# Reshaping a minibinder for a Nitrosomonadaceae protein

Our target is a carboxypeptidase regulatory-like domain-containing protein from Nitrosomonadaceae: MKIQSKISLIAITFTCIFSTLSFAEENPSLPPVQTQGQTQFISGGIGKDESEAILKARGSWSLMLELTQAADPRARYISDVQITIKDELNNTVLDTTVEGPYLLVKLPAGKYSLDATYNATTLHRKFNLQKGPSEKVTLVWPAAKKD

We start from this 94-residue minibinder: MIKFILEIHEFPSSLPSGKDDSVMYGLKLYKYENGKLVSKKSIMFYIDKKLSDGEITNLEEIKKFFKYLIKYFKEDNKDEEYIKEFEEVLKELD

The two are predicted to dock like this:
């Protein structure tokens, strides 16, 4: 009768379980990374936790858009801006509606054009992304017209 | 069956020239039809009053909240663009 040592294998499995639990406790306030074609982006920034998480993460992203409107006494953050980014060959690399005042985009170094629409007003920008530090572009829509 | 959820969020700071006592808020309004999310809308505004942040799930309380904001801004004769945005939301809640 050969019953040997198989009982001691139970102790090893408990160690693995503790290791996996440690990895499962991540609770990011950062909005999810989304993908269109080969373009990764983060859209959001409404509220303290989400805005702070995006601002913390921006250094790892080649482009940050900050979306605002002129207002009295000062500019305000806006949301639901329609964004189209095209490369220098006029290919659309991102087409999305931003779910907050912030957009993070991961793009290769190069030249791009941006169309940004808020309440039927479109802003146009061209920008050149370099290798190295992320670039922040702040857009400011004109104040709403008075009736 | 239509259900609305309103989230009220305070922002941590104002834009670069934010030097007054106003607090910036972001509202997220979620609309569900038969338990499925069908739309999201957000409104961003300054107010010189502290609001309770959190979640409102009762439709009549959501309407009261927007009616309060409209009254508040009308009484100060300020920021008529916010009033239009809040009034558009009230139409959607009907």

The site is mostly loops. The target's I46, Y77, I78 and P101 offer a nonpolar surface, which the binder's M44 covers from strand 3, while binder H9 and F11 lie against target I46 and G47. Charges pair up too: target E50 with binder K28, target E99 with binder K40, target R74 with binder D20, and target R76 with binder E81 and E85.

Every structure and binding effect we discuss is a computational prediction, not a measurement.

## K64D

Our first mutant, K64D, leaves predicted affinity about where it starts. Neither lysine nor aspartate keeps in touch with the target from this spot on helix 1, which probably explains why reversing the charge matters so little.

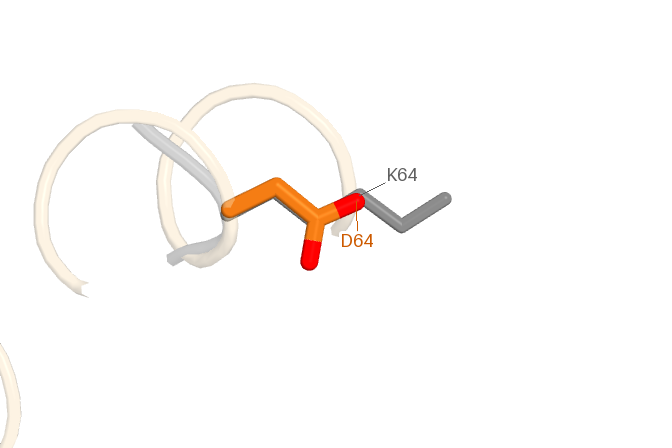
K64D, with the old side chain gray and the new orange; target residues, blue in these close-ups, are too distant to appear here. These views use one predicted model apiece and draw its polar contacts as dashes; the text counts only contacts that most of the models share.

## E10R

With E10R, predicted binding is again much the same. This strand 1 residue hydrogen-bonds to target K48 backbone to backbone, and arginine preserves that bond even as the pose shifts.

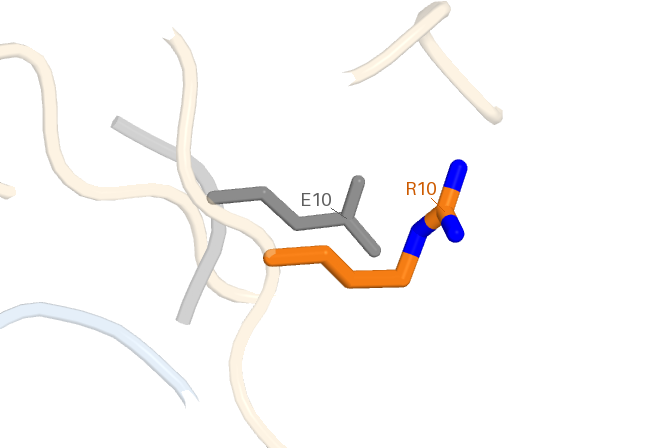
E10R, with no target residue near enough to draw.

## Y46E

Y46E makes no appreciable difference to predicted affinity. On strand 3, the tyrosine rests against target R74 and R76 and hydrogen-bonds to the backbone of A75. Glutamate gives all that up, so the contacts don't explain the tolerance.

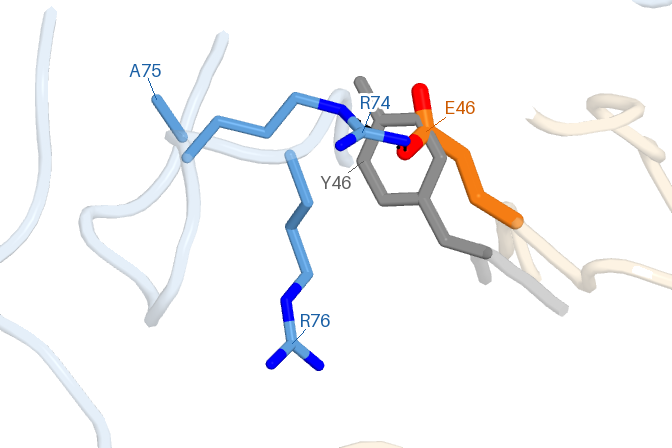
Y46E beside target R74, A75 and R76.

## E81K

Predicted affinity holds level with E81K. Helix 2 loses a salt bridge to target R76, but the lysine still leans on target A144 in a shifted pose. The starting design remains the running best.

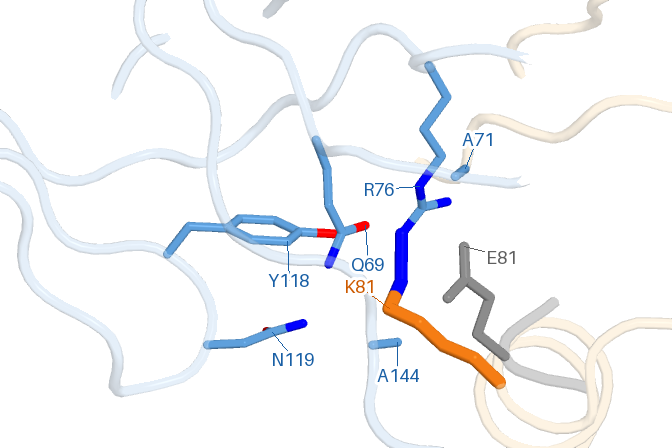
E81K among target Q69, R76, Y118, N119 and A144.

## E85K

E85K is predicted to bind far more tightly, and becomes the running best. This helix 2 position trades its salt bridge with target R76 for packing against target Y118 and a hydrogen bond to N119. Lysine suits both jobs, having a hydrocarbon stem and a tip that donates hydrogen bonds.

The pose also moves. Binder Y46 gains a hydrogen bond to the backbone of target Y77, binder E81 gains one to target Q69, and binder Y82 leaves target R76. The benefit may come from this whole resettling.

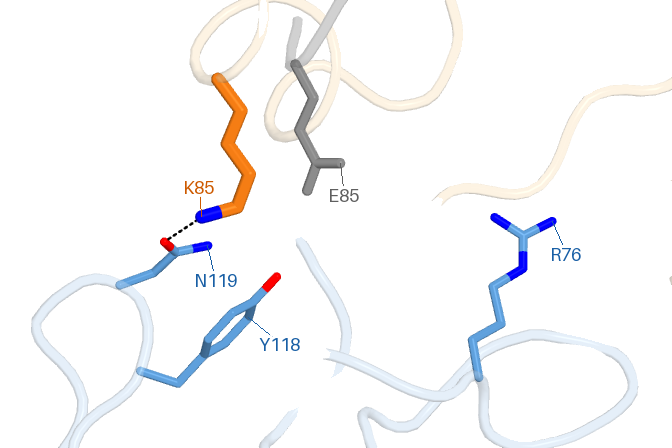
E85K with target R76, Y118 and N119.

## M44R

Add M44R to the E85K design, and predicted affinity falls sharply. Methionine nestles among target I46, Y77, I78, S79 and P101; with arginine, the binder cannot be placed reliably. Burying a charge in this largely nonpolar patch is the likely cost.

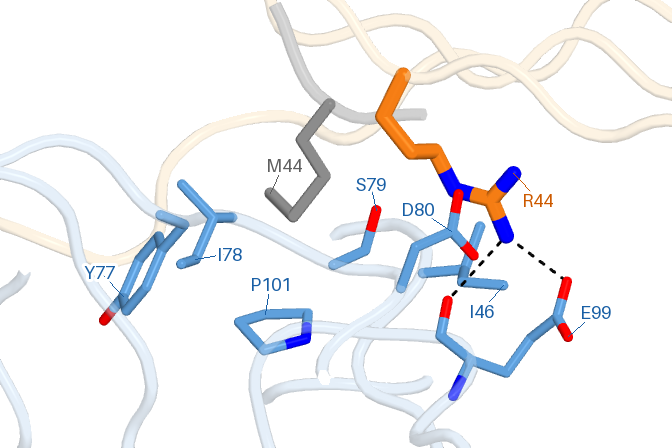
M44R amid target I46, Y77, I78, S79 and P101.

## Y46V

The Y46V mutant is predicted to bind more weakly. Valine still touches target R76, and binder Y82 returns to that arginine, but the hydrogen bond to the backbone of target Y77 disappears. Since glutamate is tolerated here in the starting design, the tyrosine may matter more in the pose that comes with E85K.

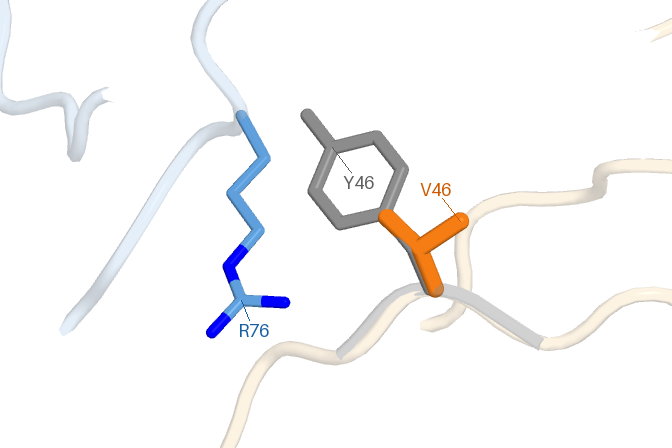
Y46V by target R76, with the old binder overlaid on the new pose.

## K19P

K19P is predicted to boost binding. The lysine has no lasting target contact, and proline only grazes target P73 and R74, so look at its neighbours in the loop. Binder S17 now sits against target Y77, and binder G18 makes backbone hydrogen bonds to target R74 and A75. Proline restricts the backbone, plausibly holding the loop in a shape that fits. The running best is now E85K+K19P.

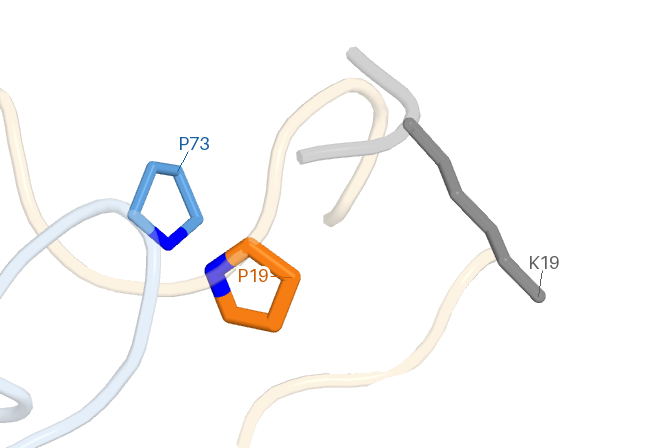
K19P near target P73, with the old binder overlaid on the new pose.

## P19N

With P19N at the same position, predicted affinity falls. Asparagine just brushes target P73, and the new contacts of binder S17 and G18 vanish. Neither lysine nor asparagine supports them, which strengthens the case for proline's rigidity. We keep the proline.

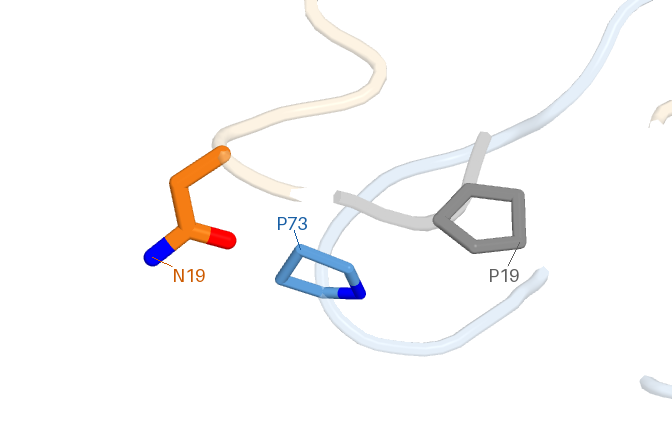
P19N near target P73, with the old binder superposed on the new pose.

## M44F

M44F is predicted to diminish binding greatly. Methionine's fit against target I46, Y77, I78, S79 and P101 gives way to an uncertain placement of the binder. Phenylalanine is nonpolar too, so we can infer that shape matters: a rigid ring may not go where a flexible chain does.

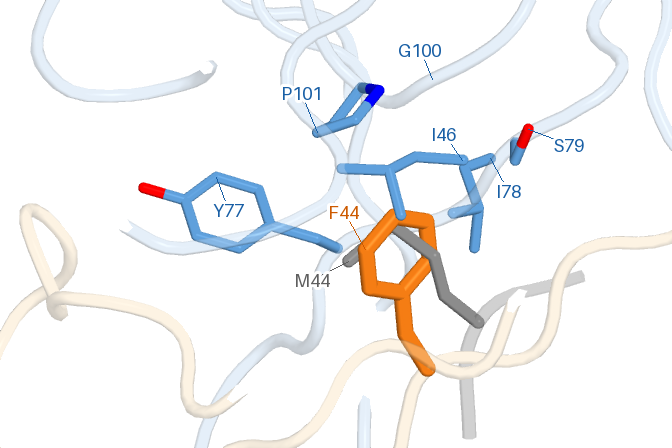
M44F with target I46, Y77, I78, S79, G100 and P101.

## K85R

K85R is predicted to bind about as tightly as the running best. Arginine exchanges the contacts with target Y118 and N119 for a salt bridge to target D80. Meanwhile, binder S42 loses its hydrogen bonds to D80 and settles against target E99. Gains and losses seem to cancel, and lysine stays.

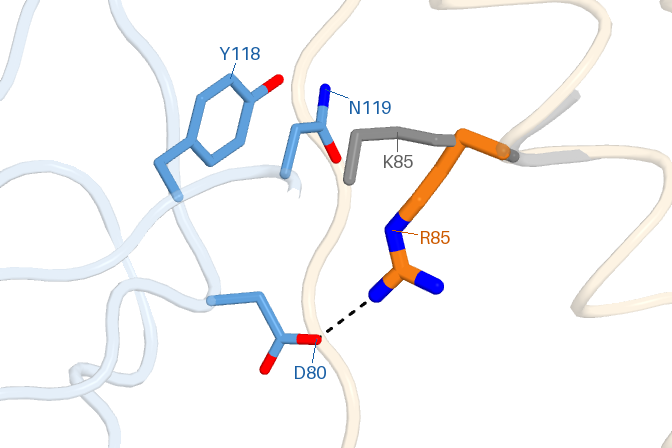
K85R with target D80, Y118 and N119.

## M44N

Predicted affinity falls steeply with M44N, and no dependable binding pose emerges. Asparagine is short and polar, a poor replacement over target I46, Y77, I78 and P101. Taken with arginine and phenylalanine, it suggests that this patch needs methionine's combination of reach, flexibility and nonpolar character.

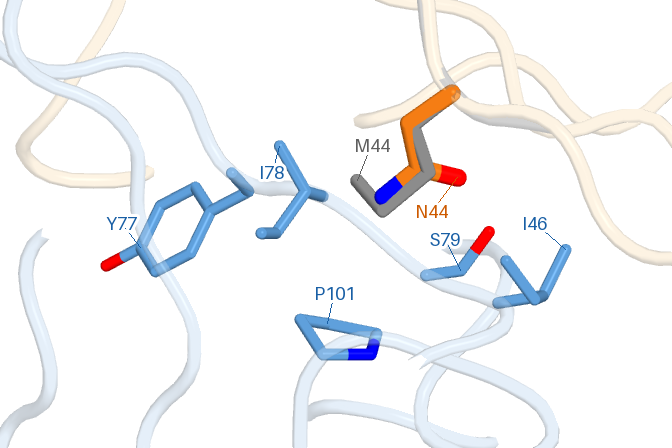
M44N laid onto the earlier pose, among target I46, Y77, I78, S79 and P101.

## S42D

The S42D mutant is predicted to bind far more weakly. From strand 3, serine touches target I46 and hydrogen-bonds to S79 and D80 through both backbone and side chain. With aspartate, the complex has no convincing arrangement, perhaps because a hydrogen-bond donor becomes a negative charge beside the target's acidic D80.

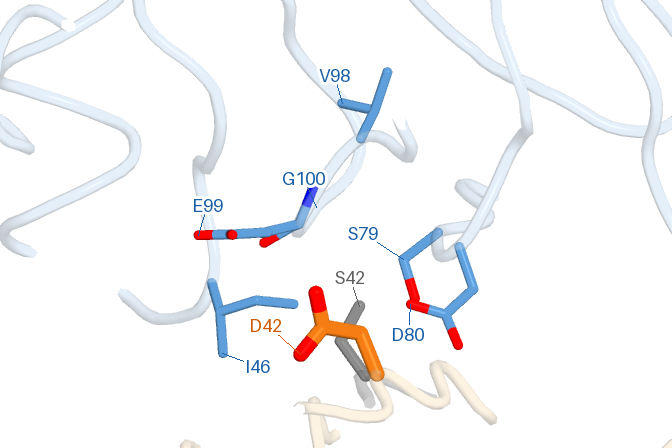
S42D laid onto the earlier pose, near target I46, S79, D80 and E99.

## S17D

S17D brings a large fall in predicted affinity. This loop residue leaves target Y77 and makes a backbone hydrogen bond to target R74, while binder P19 presses onto target P73. But binder G18 loses its bond to target A75, binder S42 leaves target I46, and binder E81 loses its salt bridge to target R76. The disturbance appears to spread well beyond the loop.

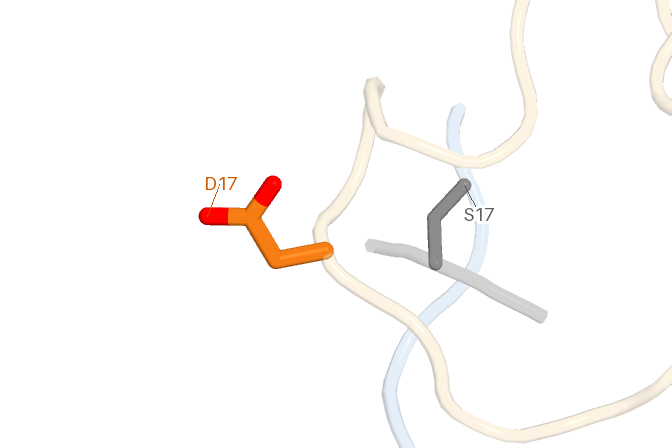
S17D, with the old binder overlaid on the new pose and no target residue close enough to show.

## D79N

D79N is predicted to diminish binding. The loop aspartate forms a salt bridge with target R76, whereas asparagine, similar in size but neutral, hardly reaches it. Binder E81 also loses its hold on target R76, Y118 and N119. The charge may therefore help seat the adjoining helix.

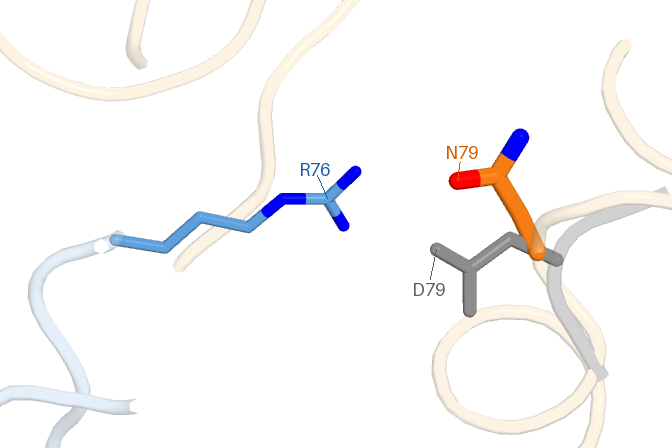
D79N by target R76, with the old binder superposed on the new pose.

## D20Y

For D20Y, predicted binding is essentially unchanged. The loop's salt bridge with target R74 gives way to tyrosine packing against P73 and R74. Binder S17 adds a backbone hydrogen bond to target R74, and binder E81 stops packing against target N119. It looks like an even trade, and we stay with E85K+K19P.

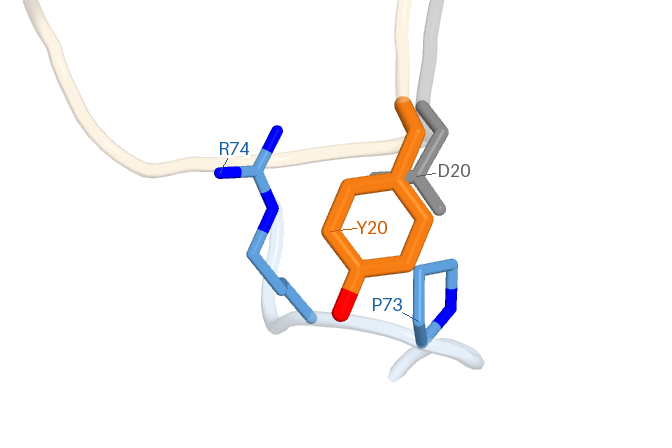
D20Y against target P73 and R74.

## F11M

Predicted affinity rises with F11M. In this loop, methionine keeps the contacts with target I46 and G47 but drops G45. Binder L15 comes to rest on target Y77, while packing is lost between binder S42 and target I46, and between binder E81 and target N119. A more flexible side chain may let the loop settle, though these mixed changes offer no clear explanation. We carry F11M forward.

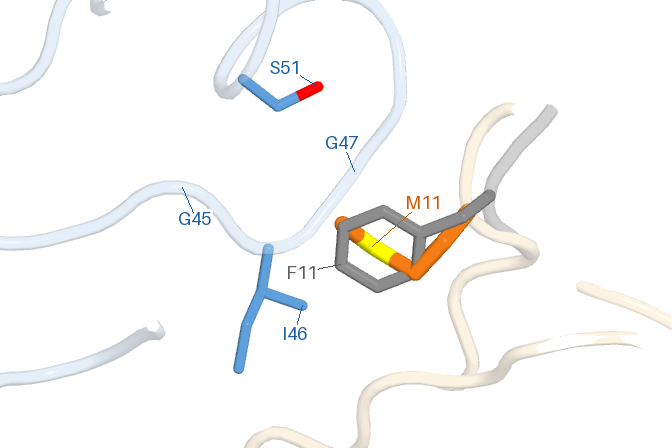
F11M with target G45, I46, G47 and S51.

## N77Y

N77Y is predicted to bind more weakly than the running best. Neither asparagine nor tyrosine in this binder loop makes a persistent target contact, so the contacts leave the loss unexplained.

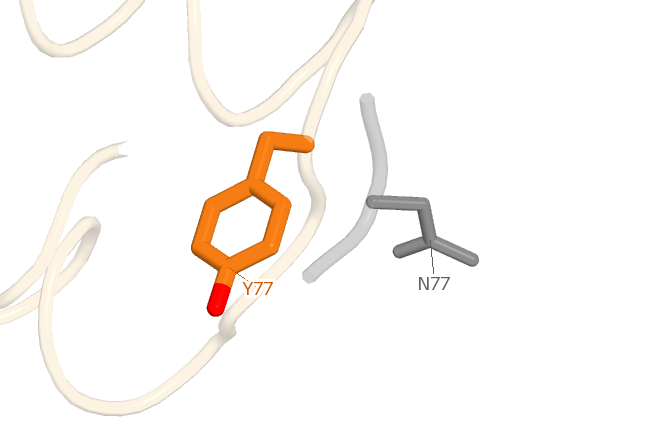
N77Y, with the old binder overlaid on the new pose and no target residue within drawing range.

## E85K+K19P+F11M

The best design overall is E85K+K19P+F11M, predicted to bind far more tightly than the start, with a confidently modelled interface.

Here is its sequence: MIKFILEIHEMPSSLPSGPDDSVMYGLKLYKYENGKLVSKKSIMFYIDKKLSDGEITNLEEIKKFFKYLIKYFKEDNKDEEYIKKFEEVLKELD

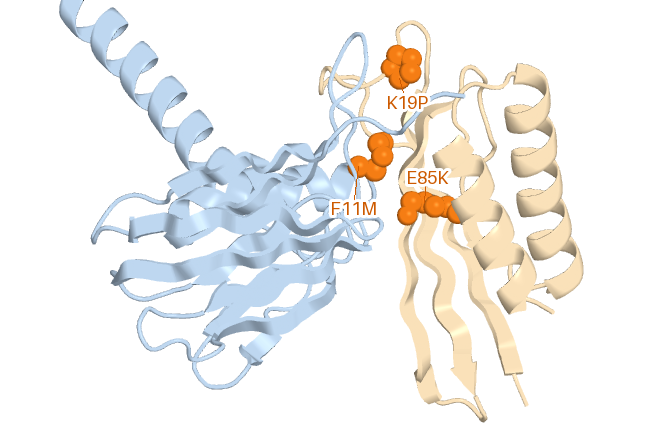
The whole complex, with the target pale blue, the binder pale orange and the side chains of E85K+K19P+F11M as orange spheres.

So what does this target want? At the centre, the predictions favor a flexible, nonpolar methionine at binder position 44, covering target I46, Y77, I78 and P101. Beside it they favor serine at 42, whose small hydroxyl side chain bonds to target S79 and D80.

In the binder's loops, they favor methionine at 11 against target I46 and G47, serine at 17 against target Y77, and proline at 19, which seems to present the backbone of binder G18 to target R74 and A75. Around helix 2, they favor an acid at binder position 79 for target R76, and a long positive side chain at 85, either lysine or arginine. Binder position 20 accepts aspartate or tyrosine.

The binder changes to avoid, on these predictions, are charged, aromatic or short polar replacements at 44, aspartate at 17 or 42, and loss of the charge at 79. In this pose, it also pays to keep tyrosine over valine at binder position 46, and asparagine over tyrosine at 77.